The starting design is a 65-residue minibinder, two helices joined by an acidic loop, and the model cannot seat it reliably on its target, a DUF3077 domain-containing protein from an unclassified Herbaspirillum. Every structure here is computed, and every effect comes from comparing predicted interfaces rather than from measurement.

Target: MTHIDSNASTAHDDEQQQNQHHPDPTHQDFHWIEGIQQGSLYGNLLETTLDISTGIQACLQLIYTSKLEREANEDAEPAHKAAPAIGIVLADQLMRMSIASAGLLRDEARRQVECLNDMEAMDAAV

Starting binder: MSRAEIVKRAIIGFAPKLLRLLKRIADDDDGDGDDSTKYLLFILFRVLADVLYNVFREVDDDDDD

Predicted complex (target, then binder):
């Protein structure tokens, strides 16, 4: 346990950053990041990645659970059938939503990679 | 909590995050206006609307029977 934390910040962040700053997201533009990195290039991508990956994971868990429930129902006797969490139409829609969301996130990240590479090429043209 | 409510919470939590991604792409200055990106945006917006409509109706009778 490291207890030397408010002096020289080095090393990993196992220190405590808890307790006193528990802000509600007061509205400004619903950002997860607070402080001077808010709105920065990497910060925005990081927030977007957090949001989209969390949503995709939730959708995929629903889809997979529903698939397993339908498979179990096909082999179960009628008295043991359980209703799936979602129907097959909604599962298909969630799948398509996840695929499209992942594609858009990938495209946004690729654009930022290209932007960084362009900046590097401009520096190298000195 | 019922299964339908769990599904509603997950999807309602995801929808605003998707809208934020769409706004960020629009604010990123079209970045060359890739046709494939525009197509994905259209598909995503349409699928999201369908999903929200189904969730708002409580997901009953969507199984084609």
């Amino acid at each position: 346990m490291t207890h030397i934390d408010s002096n020289a910040s080095t090393a990993h962040d196992d220190e405590q950053q808890q307790n006193q700053h528990h802000p509600d997201p007061t509205h400004q533009d619903f950002h997860w990041i607070e402080g001077i990195q808010q709105g920065s290039l990497y910060g925005n991508l990081l927030e977007t990645t957090l949001d989209i990956s969390t949503g995709i994971q939730a959708c995929l868990q629903l889809i997979y659970t529903s698939k397993l429930e339908r498979e179990a129902n096909e082999d179960a006797e009628p008295a043991h059938k359980a209703a799936p969490a979602i129907g097959i139409v909604l599962a298909d829609q969630l799948m398509r939503m996840s695929i499209a969301s992942a594609g858009l996130l990938r495209d946004e990240a690729r654009r930022q990679v290209e932007c960084l590479n362009d900046m590097e090429a401009m520096d190298a043209a000195v | 909590m019922s299964r339908a409510e769990i599904v509603k919470r997950a999807i309602i939590g995801f929808a605003p995050k998707l809208l934020r991604l769409l706004k960020r792409i629009a604010d990123d200055d079209d970045g060359d206006g890739d046709d494939s990106t525009k197509y994905l945006l259209f598909i995503l917006f349409r699928v999201l609307a369908d999903v929200l409509y189904n969730v708002f109706r409580e997901v009953d009778d969507d199984d084609d029977d």

Each candidate is built on the best design so far, the parent sequence, and all swaps are in the binder.

What happens to predicted binding with p.Arg24Glu and p.Asp28Arg is that it goes down. Both reverse a charge, in the first helix and the loop respectively, but with no dependable pose there are no contacts to explain the drop.

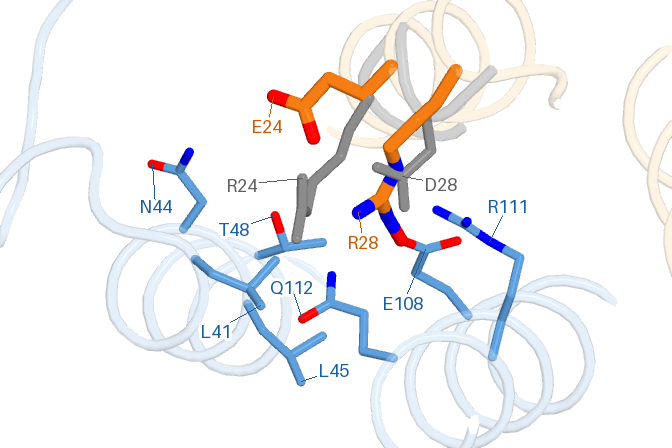
Swaps p.Arg24Glu and p.Asp28Arg, with old side chains gray, new ones orange and target residues, including Thr48, Glu108 and Arg111, blue. In every panel, a dashed line is a polar contact in that particular model; some don't hold up in repeat predictions, and the text doesn't count them.

Upon p.Arg3Asn and p.Leu48Tyr, the complex is predicted to form less readily. The first helix loses a charge and the second gains an aromatic ring. The placement stays uncertain, and neither swap can be singled out.

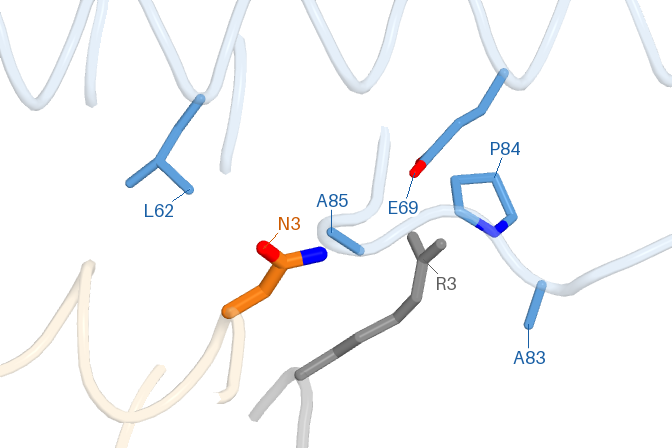
Swap p.Arg3Asn beside target Leu62, Glu69 and Ala85.

The pair p.Arg3Val and p.Asp28Glu appears detrimental to modelled binding. It puts a small hydrophobic residue near the binder's N-terminus and lengthens a loop acid, again without a trustworthy pose.

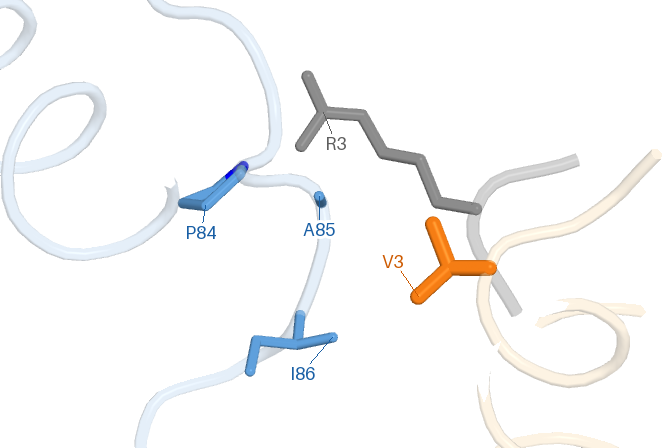
Swap p.Arg3Val near target Pro84, Ala85 and Ile86, with the old binder laid onto the new pose.

The binder with p.Ala15Ser is a weaker predicted hit than the parent sequence. Serine favors helices less than alanine and might unsettle the first helix, though no reliable contacts support that idea. The starting design remains the parent.

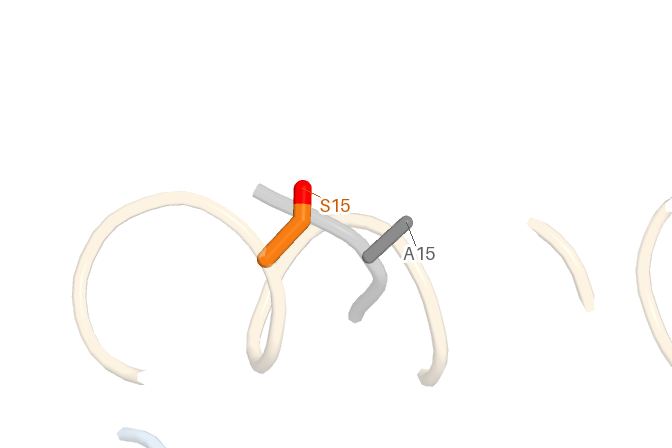
Swap p.Ala15Ser, with no target residue close enough to draw.

Combining p.Pro16Val and p.Asp64Asn leaves the binder's computed hold on the target far tighter, and both are carried forward. A definite pose emerges, although neither new residue makes steady target contact. Removing proline plausibly lets the first helix form properly, since proline cannot donate a backbone hydrogen bond. The acidic tail loses a charge at the same time, however, so the credit belongs to the pair.

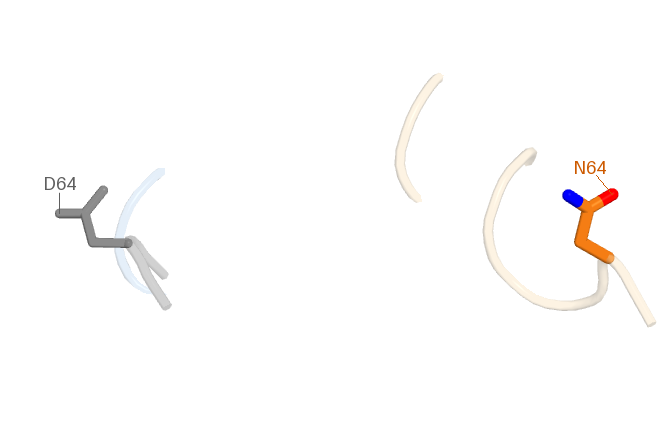
Swap p.Asp64Asn, with the old binder laid onto the new pose and no target residue nearby.

What happens to expected binding with p.Arg3Leu is that it falls sharply. In the parent, binder Arg3 forms a salt bridge with target Glu69 and rests against target Ala85. Leucine cannot pair with an acid, and the pose becomes uncertain again, suggesting that the bridge helps anchor this end of the helix.

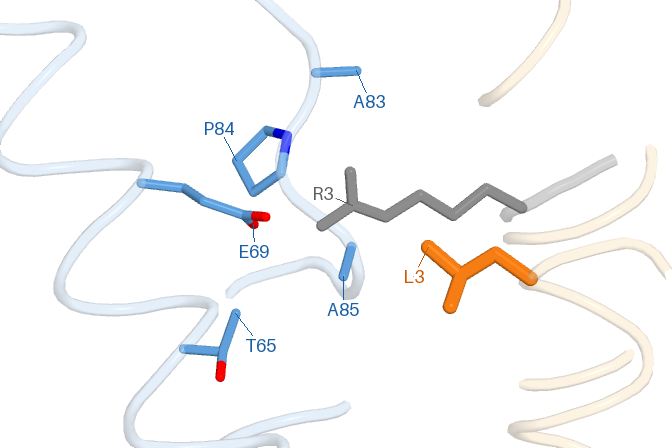
Swap p.Arg3Leu beside target Thr65, Glu69 and Ala85.

Upon p.Asp28Arg alone, the modelled complex forms more readily, and the swap is kept. The loop aspartate has no steady partner, whereas arginine bridges to target Glu108 and lies against target Arg111. That apparently outweighs both the nearby like charge and the loss of binder Thr37's hydrogen bond to Arg111. The same swap features in the first candidate, where the accompanying p.Arg24Glu or the unsettled pose may mask its value.

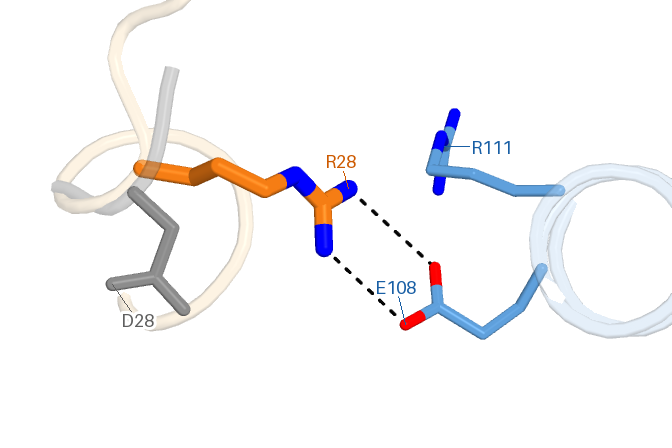
Swap p.Asp28Arg beside target Glu108 and Arg111.

The pair p.Phe14Trp and p.Asn54Glu appears strongly detrimental to predicted binding. Binder Phe14, in the first helix, nestles among target Ile52, Gly55, Ile56, Cys59 and Met97, and the bulkier tryptophan loses Ile52. In the second helix, glutamate keeps asparagine's contact with target Leu90 but drops its hydrogen bond to target Gln93. Either loss could matter.

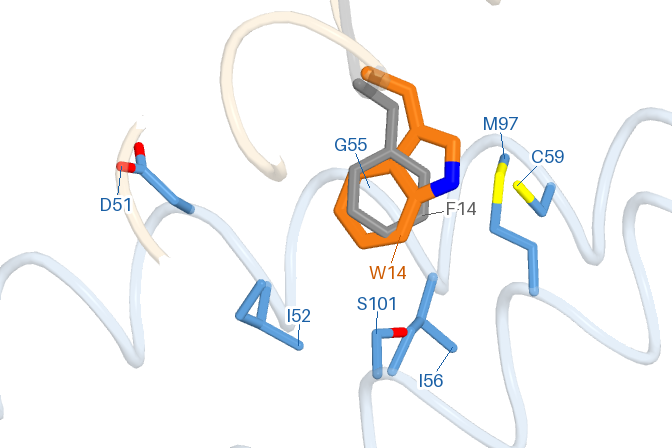
Swap p.Phe14Trp among target Ile52, Gly55, Ile56, Cys59 and Met97.

The binder with p.Phe14Tyr and p.Leu44Ile is a weaker computed hit than the parent sequence. Tyrosine gains a hydrogen bond to target Ser101 but gives up target Ile56. In the second helix, isoleucine keeps target Ala100 while trading Met97 for Leu104, and binder Asn54 leaves target Leu90. The new polar bond seems not to repay the altered packing.

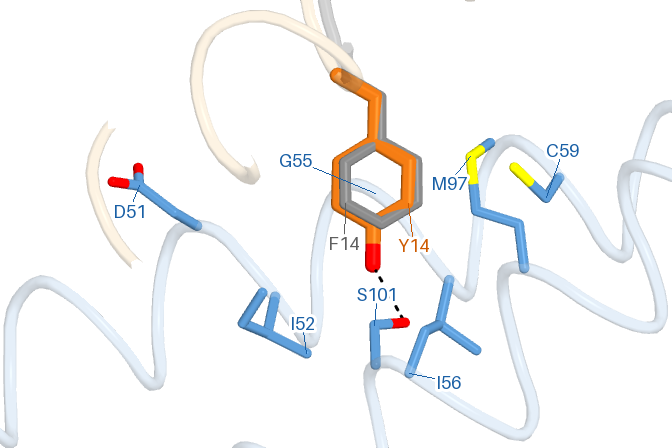
Swap p.Phe14Tyr among target Ile52, Ile56, Met97 and Ser101.

Introducing p.Leu18Met leaves the modelled hold far looser. This first-helix leucine touches target Ile52 and Met97, while the more flexible methionine meets Ser101 instead. Binder Ile11, Lys17 and Arg20 find new partners, but binder Leu21 and Asn54 lose target Thr48 and Leu90 respectively. The binder may be shifting into a poorer fit.

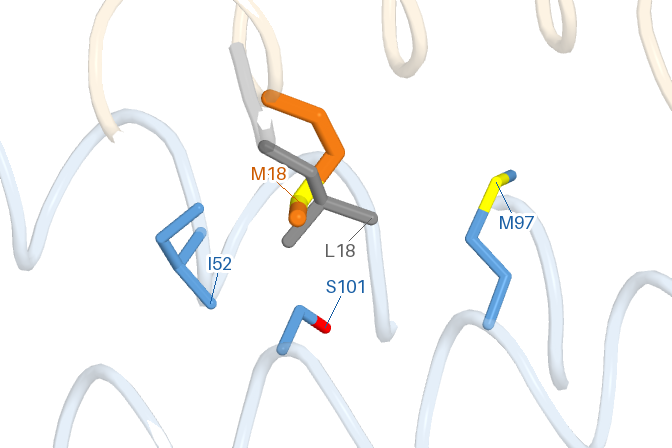
Swap p.Leu18Met beside target Ile52, Met97 and Ser101.

What happens to computed binding with p.Arg24His and p.Leu44Tyr is that it drops steeply. The hydrogen bond from binder position 24 moves from target Thr48 to Glu108, and tyrosine exchanges target Met97 for Leu104. Binder Leu40 also loses target Gly103 and Leu104, and binder Thr37 its bond to target Asp107. The large ring may pry the second helix away, though the swaps are not tested separately.

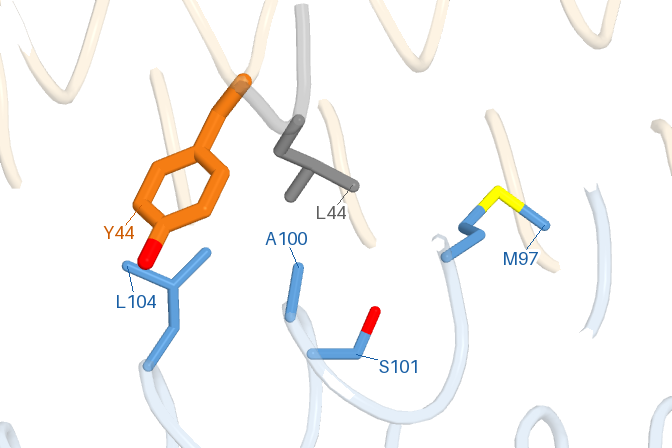
Swap p.Leu44Tyr beside target Met97, Ala100, Ser101 and Leu104.

Upon p.Val7Leu, the complex is expected to form less readily. This first-helix valine touches target Leu62, and leucine reaches Ala58 and Gln61 too. Binder Lys8 and Ile11 also gain contacts, but binder Arg3 loses target Glu69 and Ala85, and binder Leu21 loses target Ile52. The extra packing seems a poor trade for the salt bridge.

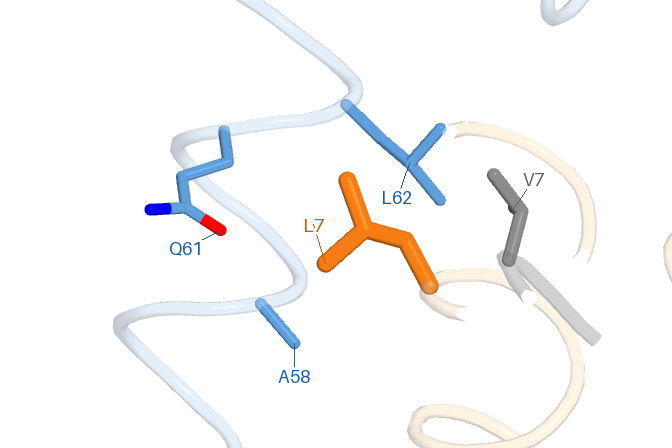
Swap p.Val7Leu near target Ala58, Gln61 and Leu62, with the old binder laid onto the new pose.

The swap p.Arg3Tyr appears detrimental to modelled binding. Tyrosine still rests on target Ala85 but lacks arginine's bridge to target Glu69 and its hydrogen bond to the Ala83 backbone. Farther off, binder Leu44 gains target Leu104 and binder Asn54 loses target Leu90. Bulk apparently cannot replace the charge.

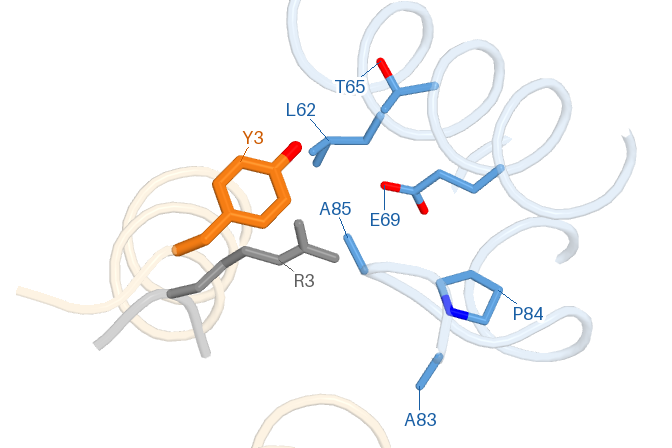
Swap p.Arg3Tyr beside target Glu69, Ala83 and Ala85.

The binder with p.Phe42Asp and p.Phe45Arg is a stronger predicted hit and becomes the parent sequence. Neither second-helix position touches the target steadily, before or after. Binder Val47 gains target Gln93 while binder Leu21 loses target Ile52, which hardly explains the gain. Opposite charges about a turn apart might steady the helix.

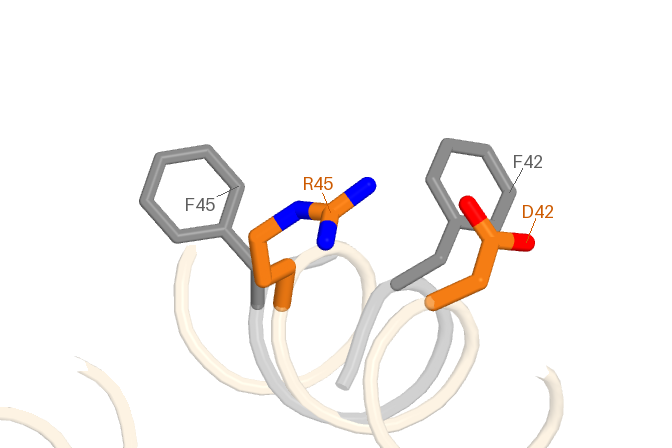
Swaps p.Phe42Asp and p.Phe45Arg, with no target residue close enough to draw.

Pairing p.Val7Leu with p.Val47Leu leaves the predicted hold about as it was, so the parent stays. Binder Leu7 again adds target Ala58 and Gln61 while the Arg3 salt bridge disappears. At binder position 47, either side chain touches target Gln93, Arg96 and Met97. Leucine there might offset the cost of Leu7, but the parent has also changed since that earlier candidate.

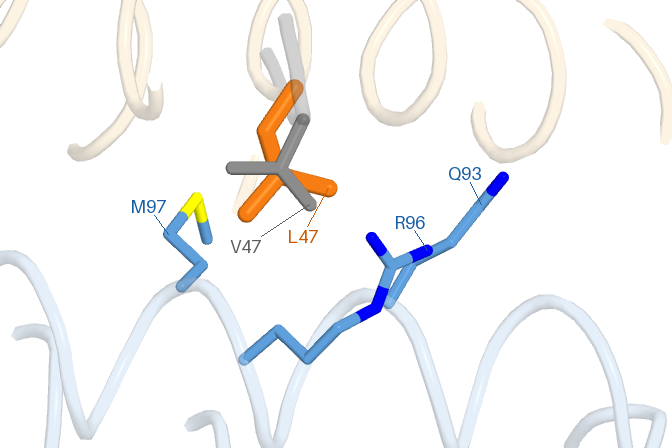
Swap p.Val47Leu beside target Gln93, Arg96 and Met97.

What happens to modelled binding with p.Arg3Asp and p.Asn54Gln is that it goes far down. Aspartate has the same charge as target Glu69 and finds no steady partner. Glutamine only grazes target Leu90 and loses the hydrogen bond to Gln93, while binder Asp30 loses its bridge to target Arg111. Both swaps may contribute.

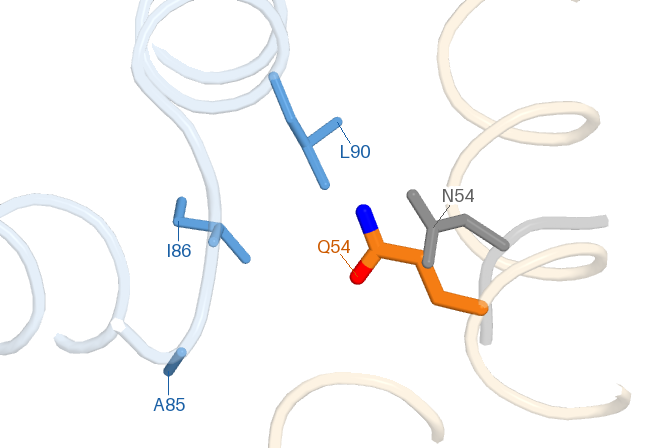
Swap p.Asn54Gln near target Ala85, Ile86 and Leu90, with the old binder laid onto the new pose.

The best design overall carries p.Pro16Val, p.Asp28Arg, p.Phe42Asp, p.Phe45Arg and p.Asp64Asn. It has a confidently modelled interface and is predicted to bind far better than the start.

Final binder: MSRAEIVKRAIIGFAVKLLRLLKRIADRDDGDGDDSTKYLLDILRRVLADVLYNVFREVDDDDND

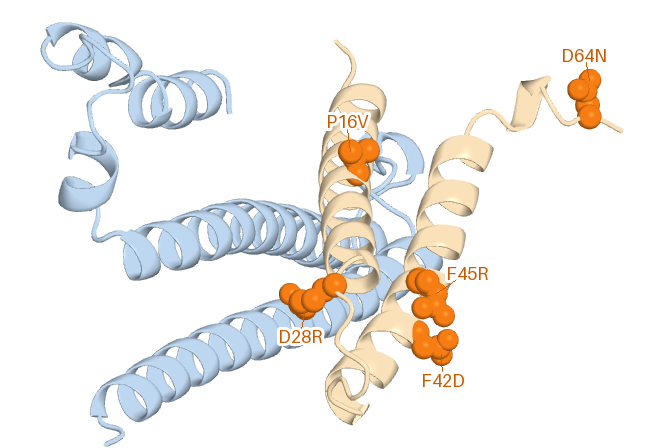
The whole final complex, with the target pale blue, the binder pale orange and the changed side chains as orange spheres.

For this target, the predictions favor two helices presenting a closely fitted hydrophobic face. Binder Phe14 sits over target Gly55 and its neighbors, and joins binder Leu18, Leu44, Val47, Leu48 and Val51 around target Met97. Binder Val7 and Ile11 cover target Leu62, while binder Leu40 and Leu41 cover target Leu104. At the edges, the preferred binder residues are polar: Arg3 for target Glu69, Lys17 for Asp51, Arg24 for Thr48, Arg28 for Glu108, Asp30 for Arg111 and Asn54 for Gln93.

Away from the interface, paired swaps suggest a proline-free first helix and charged residues at binder positions 42 and 45. The predictions argue against removing the positive charge at position 3, putting methionine at 18 or enlarging Val7 on its own. Larger rings at 14 and replacements for Leu44 or Asn54 also look unfavorable, though that evidence comes only from combined swaps.